# Editing an antibody Fv against an archaeal sulfur carrier

The binder covered two helical stretches and the neighbouring strands of an archaeal molybdopterin synthase sulfur carrier subunit, a surface mixing hydrophobic and charged side chains. Every structure and binding change here was computed, and none was checked by measurement.

Target: MDFQVHCESAVSGPDRSERRAIIVRVLFFGPLAESLGERQVEIPLEFGTTIAQLIERLGLDDFVSGGLRVAIDGNLVNEFDSAIKDSSELAFLPPVSGG

Starting binder: VH: EVQLQQSGAELVKPGASVKLSCTASGFTNRILWNHWVKQRPEQGLEWIGRIKLYNGNAKYDPKFQGKATITADTSSNSAYLQLSSLTSEDTAVYYCSRILYLFAKSYWGQGTLVTVSA VL: DIQMTQSPSSLSASLGGKVTITCKASQDISGEIAWYQHKPGKGPRLLIHYGYFLAPGIPSRFSGSGSGRDYSFSISNLEPEDIATYYCLQYYSGDTFGGGTKLEIK

This is the structural model for those sequences.
Amino acid sequence: MDFQVHCESAVSGPDRSERRAIIVRVLFFGPLAESLGERQVEIPLEFGTTIAQLIERLGLDDFVSGGLRVAIDGNLVNEFDSAIKDSSELAFLPPVSGG
Amino acid sequence: EVQLQQSGAELVKPGASVKLSCTASGFTNRILWNHWVKQRPEQGLEWIGRIKLYNGNAKYDPKFQGKATITADTSSNSAYLQLSSLTSEDTAVYYCSRILYLFAKSYWGQGTLVTVSA
Amino acid sequence: DIQMTQSPSSLSASLGGKVTITCKASQDISGEIAWYQHKPGKGPRLLIHYGYFLAPGIPSRFSGSGSGRDYSFSISNLEPEDIATYYCLQYYSGDTFGGGTKLEIK
């Protein structure tokens, strides 16, 4: 059993503060998770990246007009032009009537 | 489980057109990008273009403008590469790929050989 | 229209050794570079994304570094399975591959 050998690759990432990167955890719910093939993912981003920029980079910008909802650390947000903090958890929630 | 299956090898004459296909199985990916990449014999990889499967918007490297047309059919979970006015320079292996750079996810087909010969 | 200049075009190294490949972008790409391994008869395999993050399942003997326009990729403790051609790819604006580096192990 190589029980302990693989822990090293999952735990130790580069020092993000020295490289001006942030790491955010992103959760996808409902049809979004199905379309992307992931329920959660850790995403490296440049310091100063906004929620709107992340939405565009994920290809979800077309869902914004359809009522895409975003929560940061469990709190719904109304505006997408603020910078994302390092180690934040963002939840992307599909519109209720997403038909 | 995610697989990209490309259409079979093509032997075509100069001046003709060819349409290559790439079909995904194992997930729905209307949000994902499908990329096409060319590799000539003994040469490196060249990015041709990509299409956003959700809305059909395609972008091309300038070198392939007018040569390549990328389309998609979300109902069959397929993307297509059409090459027009074929010449010997179009003889290559063509790869399709579905890439989500932010997710470190990269899926590639097996490649399709296109041979342009008189 | 971003160009990627990859060096060297080929290199040869010993098992257990280390190699380093560089890519220089024609403009600042903000760390949006990926490194791929390509073997004949197979599709390319993603090793590194966003400059230095390992893709899932990739061993830590692969590494990346750099910023701005200048990026490096290294393989340590070389194994026979590492015989391949390696490519950088920028995805900051459009997508552009470097010219590739053929790695042989003697």

Heavy-chain residues carry H:, light-chain residues L:, and target residues no prefix. Numbering runs sequentially along each chain. Each variant was built on and compared with the template, the best design so far, and its edits were kept only if it became the new template.

## Threonine in place of H:Lys52, histidine in place of H:Asn55

In CDR-H2, the lysine hydrogen-bonded to the Gly59 backbone and formed a salt bridge with Asp61, while the asparagine hydrogen-bonded to Asp62. What followed for predicted binding was impairment. No reliable pose emerged, but threonine, short and uncharged, presumably could not replace the salt bridge.

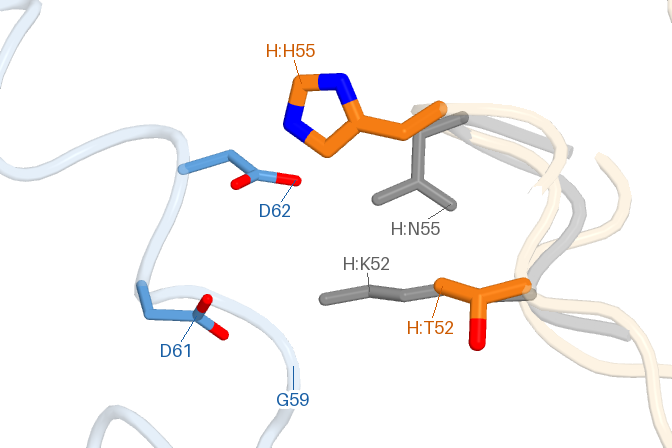
Threonine at H:52 and histidine at H:55, overlaid on the earlier pose near Gly59, Asp61 and Asp62, with old side chains gray, new ones orange and target residues blue. Only one of the repeated predictions is pictured each time, with dashes for its possible hydrogen bonds; the text goes by what most predictions agree on, which may be fewer bonds.

## Tyrosine in place of H:Lys105, aspartate in place of L:Phe53

The CDR-H3 lysine paired with Glu38, and the CDR-L2 phenylalanine lay against Ile23 and Pro44. Relative to the template, this variant sharply reduced predicted binding. Its pose was uncertain; losing a charge pair and putting a carboxylate on a nonpolar patch could both have hurt.

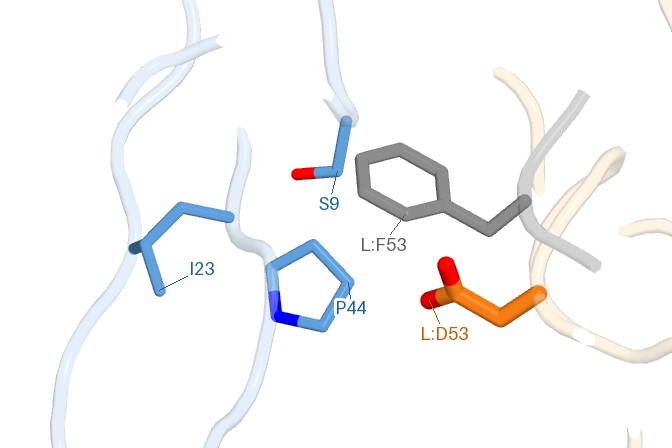
Aspartate at L:53, with Ser9, Ile23 and Pro44.

## Isoleucine in place of H:Leu32, lysine in place of L:Ser30

The CDR-H1 leucine had no stable contact, and the CDR-L1 serine grazed Glu46. Once edited, the binder was predicted to bind about as before. Isoleucine stayed unengaged, while lysine formed a salt bridge with Glu46. Exposed charge pairs often barely repay the cost of shedding water, which may have applied here.

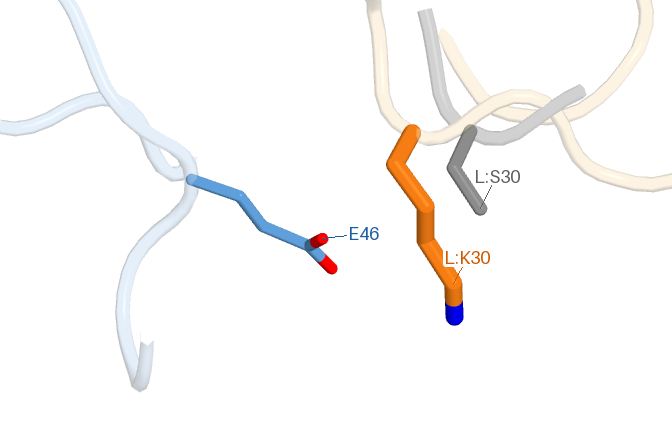
Lysine at L:30, with Glu46.

## Glutamine in place of H:Thr28, arginine in place of H:Tyr54

The CDR-H1 threonine brushed Glu34 and Ser35, and the CDR-H2 tyrosine rested on Asp62 and Phe63. The predicted consequence was enhanced binding, and this variant became the template. Both replacements kept those contacts, and H:Trp33 newly packed against Arg57, Leu58 and Gly59. That packing, or arginine's charge beside Asp62, may have helped.

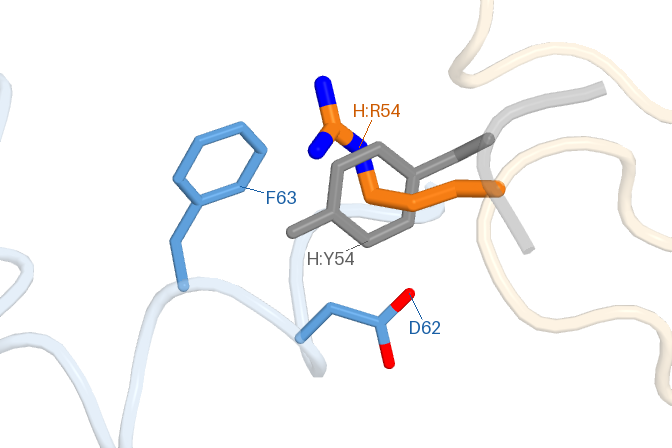
Arginine at H:54, with Asp62 and Phe63.

## Leucine in place of H:Ile31, serine in place of H:Leu102

The CDR-H1 isoleucine touched Ser35, Leu36, Gly59, Leu60 and Phe63; the CDR-H3 leucine touched Ile43, Arg57 and Leu58. What this variant did to predicted binding was reduce it. No pose could be trusted, though small, polar serine seemed a poor substitute on a largely hydrophobic patch.

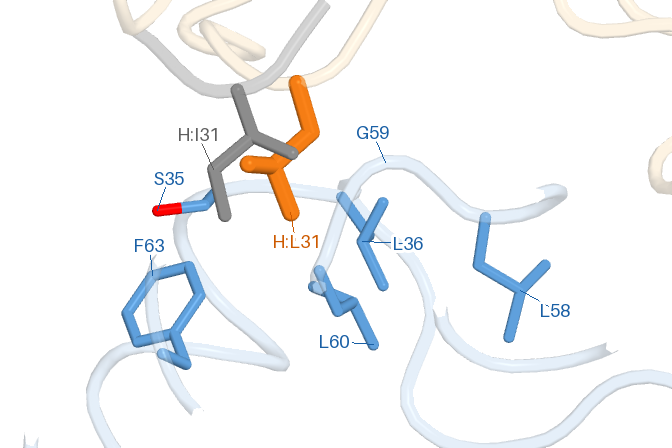
Leucine at H:31, with Ser35, Leu36, Leu60 and Phe63.

## Aspartate in place of H:Trp33, leucine in place of H:Lys105

The CDR-H1 tryptophan covered Arg57 through Gly59, and the lysine paired with Glu38. With these edits, the binder was predicted to bind far more loosely. The pose was unresolved, but removing both a broad ring and a complementary charge offered a plausible explanation.

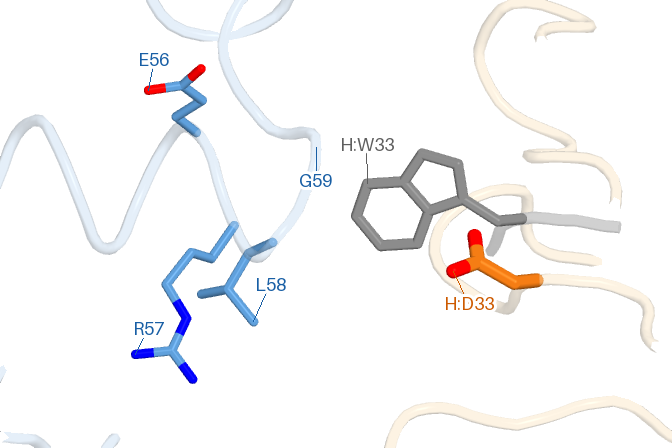
Aspartate at H:33, with Glu56, Arg57, Leu58 and Gly59.

## Glycine in place of H:Phe103, arginine in place of L:Ser30

The CDR-H3 phenylalanine contacted Phe28, Leu36, Glu38, Val41, Ile43 and Leu58. In this template, the serine hydrogen-bonded to Glu46. What followed was a large predicted enhancement, making this the template.

Glycine made no lasting contact, but the pose shifted and H:Tyr101 moved onto Phe28, Glu38 and Val41, while H:Ile31 and H:Trp33 gave up some packing. Arginine formed a salt bridge with Glu46. Since lysine's similar bridge had brought no evident gain, the rearrangement may have mattered more, although neither edit was tested alone.

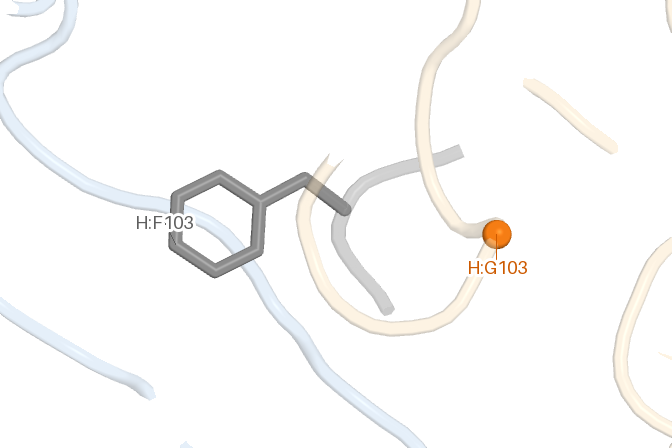
Glycine at H:103, with the old binder overlaid on the new pose and no target residue close enough to draw.

## Leucine in place of H:Ile31, tyrosine in place of H:Trp33

The isoleucine now touched Leu36 and Phe63, and the tryptophan Leu58 and Gly59. Against the template, this variant did essentially nothing to predicted binding. Leucine traded Leu36 for Ser35, and tyrosine kept only Gly59. Preserving aliphatic and aromatic character was apparently enough in this setting.

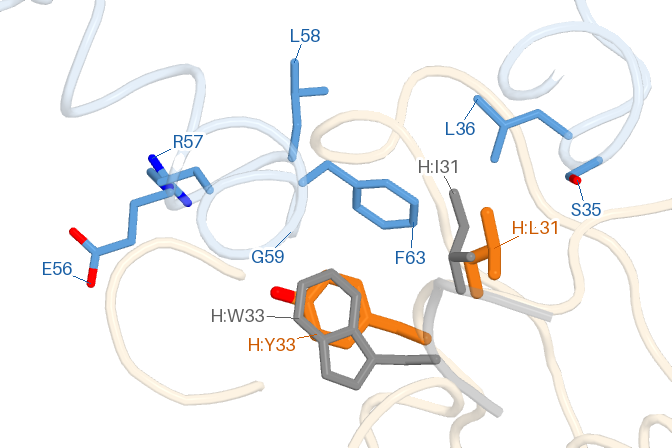
Leucine at H:31 and tyrosine at H:33, with Ser35, Leu36, Leu58, Gly59 and Phe63.

## Tyrosine in place of H:Gln28, histidine in place of H:Arg54

The glutamine skimmed Glu34 and Ser35; the arginine bridged to Asp62 and packed on Phe63. So altered, the binder was predicted to bind more tightly, and it became the template.

Tyrosine only brushed Ser35 through Gly37, and histidine touched Asp62 and Phe63 without a salt bridge. Nearby, H:Asn29 and H:Arg30 gained backbone-to-backbone hydrogen bonds with Leu36 and Ser35 respectively, and H:Ile31 regained Ser35. Better seating of CDR-H1 probably outweighed the lost charge pair.

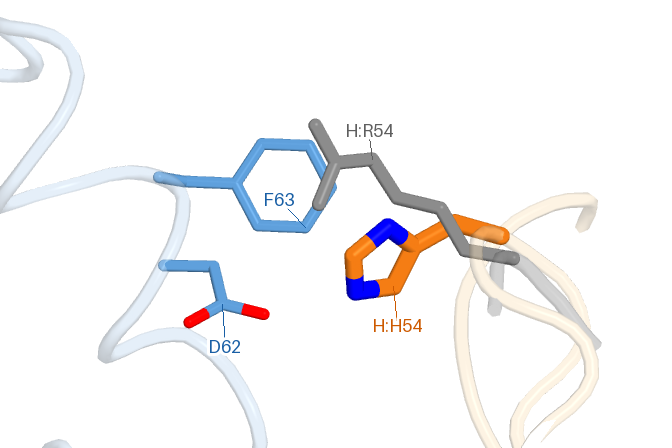
Histidine at H:54, with Asp62 and Phe63.

## Glycine in place of H:His54, aspartate in place of L:Glu32

The histidine lay on Asp62 and Phe63, and the CDR-L1 glutamate paired with Arg57. The predicted result was severe impairment. Aspartate kept the salt bridge, but glycine lost contact, the pose shifted, and both CDR-H1 backbone bonds disappeared. A side chain at H:54 may have braced the binder.

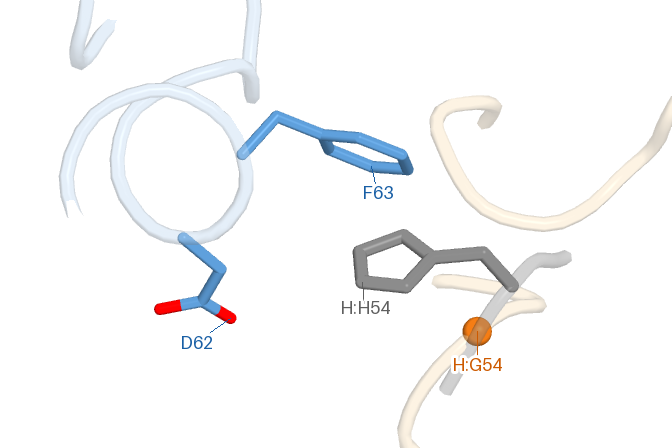
Glycine at H:54, with Asp62 and Phe63.

## Leucine in place of H:Tyr28, glycine in place of H:His54

The tyrosine lightly touched Ser35 through Gly37, while the histidine covered Asp62 and Phe63. This variant greatly reduced predicted binding. Leucine made only glancing contact, glycine had no steady partner, and the pose again shifted and lost the backbone bonds. The same pattern with a different companion edit pointed toward glycine as the cause.

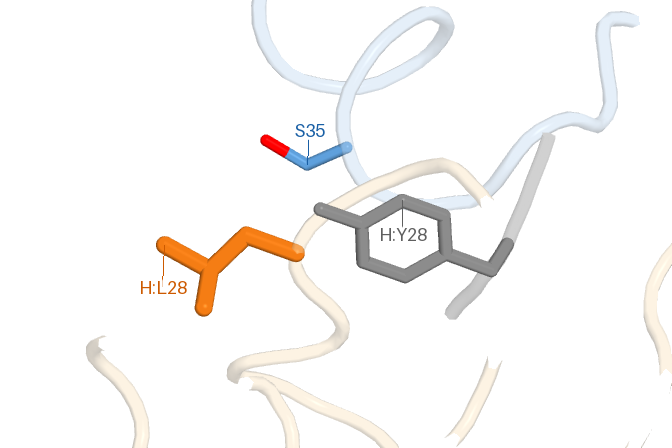
Leucine at H:28 near Ser35, with the old binder overlaid on the new pose.

## Leucine in place of H:Ile31, arginine in place of H:Lys52

The isoleucine packed against Ser35, Leu36 and Phe63, and the lysine held Gly59 and Asp61. Carrying both edits, the binder was predicted to bind much more loosely. Arginine reproduced lysine's contacts, but leucine disengaged and the CDR-H1 backbone bonds vanished. Leucine had been tolerated before those bonds formed, so the reseated loop may have been more sensitive to shape; arginine's bulk could also have contributed.

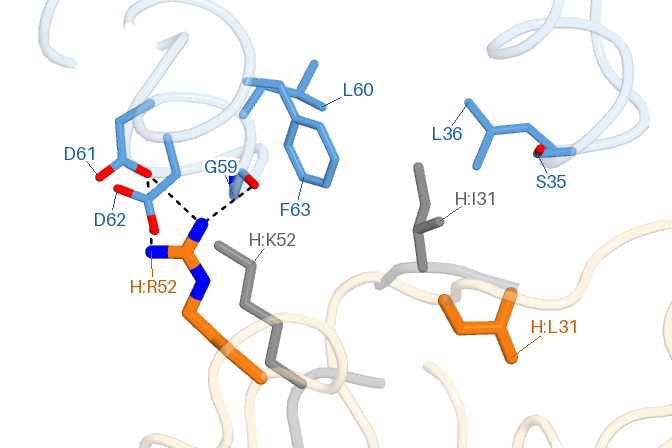
Leucine at H:31 and arginine at H:52, with Ser35, Leu36, Gly59, Asp61 and Phe63.

## Valine in place of H:Leu32, histidine in place of L:Tyr91

The leucine by now packed against Leu36 and Gly59, and the CDR-L3 tyrosine grazed Arg57. What followed for predicted binding was impairment. Histidine gained a backbone hydrogen bond with Arg57, but valine scarcely reached Leu36, and CDR-H1 lost its backbone bonds. The shorter side chain perhaps left the loop undersupported.

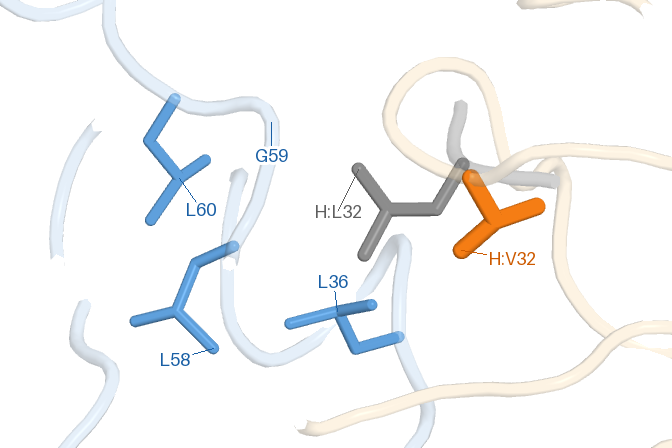
Valine at H:32, with Leu36, Leu58, Gly59 and Leu60.

## Asparagine in place of H:Leu102, phenylalanine in place of L:Tyr91

The leucine sat against Ile43, Arg57 and Leu58, while the tyrosine just reached Arg57. The variant's predicted effect was to reduce binding steeply. Asparagine hydrogen-bonded to the Pro44 backbone, and phenylalanine lost contact. The shifted pose broke the CDR-H1 backbone bonds and brought L:Glu32 near the like-charged Glu46. As with serine, a polar residue seemed ill-suited to H:102.

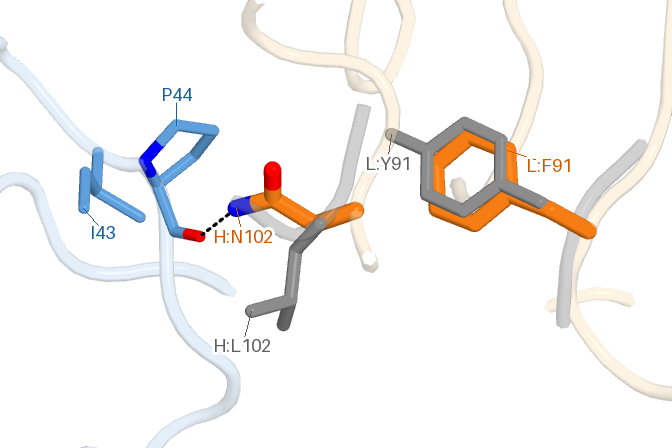
Asparagine at H:102 and phenylalanine at L:91, with Ile43 and Pro44 and the old binder overlaid on the new pose.

## Threonine in place of H:Asn29, histidine in place of H:Tyr101

The asparagine's backbone bonded to Leu36, and the tyrosine spanned Phe28, Glu38, Val41, Ile43 and Leu58. After these edits, the binder was predicted to bind far more loosely. The pose moved, threonine merely brushed Ser35, and both backbone bonds went. Histidine hydrogen-bonded to Arg57 instead, probably poor compensation for leaving the hydrophobic patch.

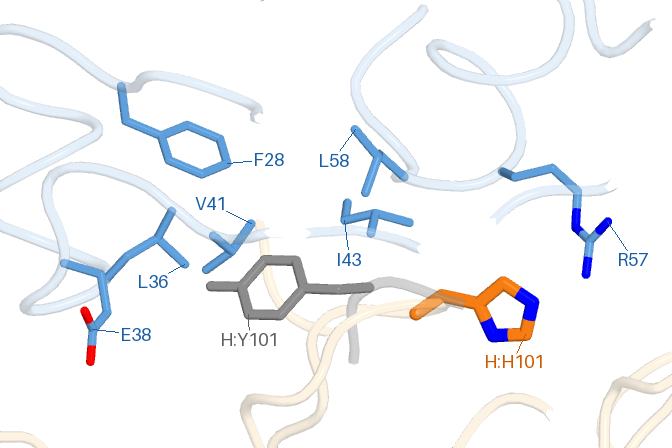
Histidine at H:101, with Phe28, Glu38, Val41, Ile43, Arg57 and Leu58.

## Valine in place of L:Arg30, glycine in place of L:Tyr50

The arginine paired with Glu46. The CDR-L2 tyrosine covered Ala21, Pro44 and Leu45 and hydrogen-bonded to the Glu46 backbone. The predicted outcome was heavy impairment. Valine touched Glu46 without a charge pair, and glycine hardly reached Pro44. The pose shifted and the CDR-H1 backbone bonds broke, suggesting that the light chain had helped position the heavy chain.

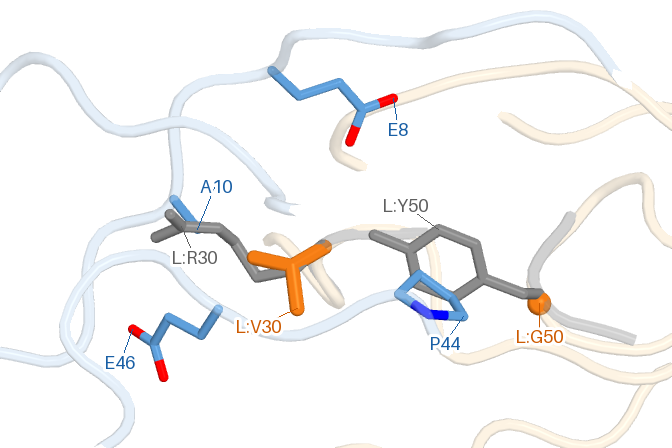
Glycine at L:50 and valine at L:30, with Pro44 and Glu46 and the old binder overlaid on the new pose.

## The final design

The best design carried tyrosine at H:28, histidine at H:54, glycine at H:103 and arginine at L:30. It was predicted to bind far better than the start, with a confidently modelled interface.

Final binder: VH: EVQLQQSGAELVKPGASVKLSCTASGFYNRILWNHWVKQRPEQGLEWIGRIKLHNGNAKYDPKFQGKATITADTSSNSAYLQLSSLTSEDTAVYYCSRILYLGAKSYWGQGTLVTVSA VL: DIQMTQSPSSLSASLGGKVTITCKASQDIRGEIAWYQHKPGKGPRLLIHYGYFLAPGIPSRFSGSGSGRDYSFSISNLEPEDIATYYCLQYYSGDTFGGGTKLEIK

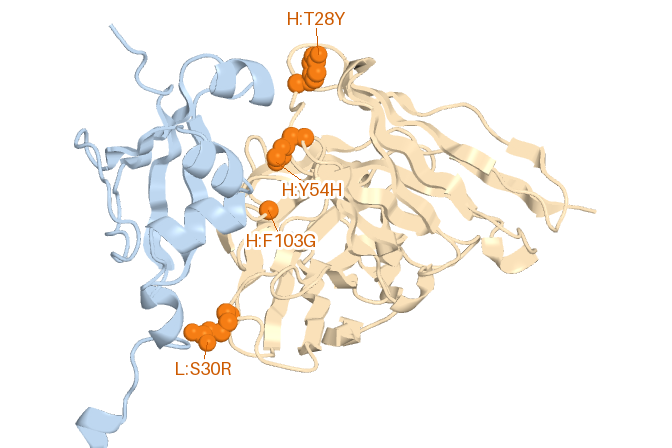
The final complex, with the target pale blue, the binder pale orange and side chains differing from the start as orange spheres.

## What this target wants

Because edits came in pairs, single-position preferences remained inferences. The predictions favored a large aromatic on the Phe28, Val41, Ile43 and Leu58 patch, supplied by H:Tyr101 alongside H:Gly103, with hydrophobic H:Leu102 next to it. They also favored rings at L:50 and L:53 over Pro44, an aromatic at H:33, and a substantial side chain at H:54 against Phe63.

Around this core, the favored charges complemented the target: H:Lys52 for Asp61, H:Lys105 for Glu38, L:Arg30 for Glu46 and L:Glu32 for Arg57. An extra salt bridge did not guarantee a predicted gain.

The most fragile feature was CDR-H1's backbone bonding to Ser35 and Leu36, apparently supported by H:Ile31 and H:Leu32 and lost in every subsequent variant. The predictions argued against disturbing that loop, placing small polar residues on hydrophobic patches, or putting glycine at H:54 or L:50.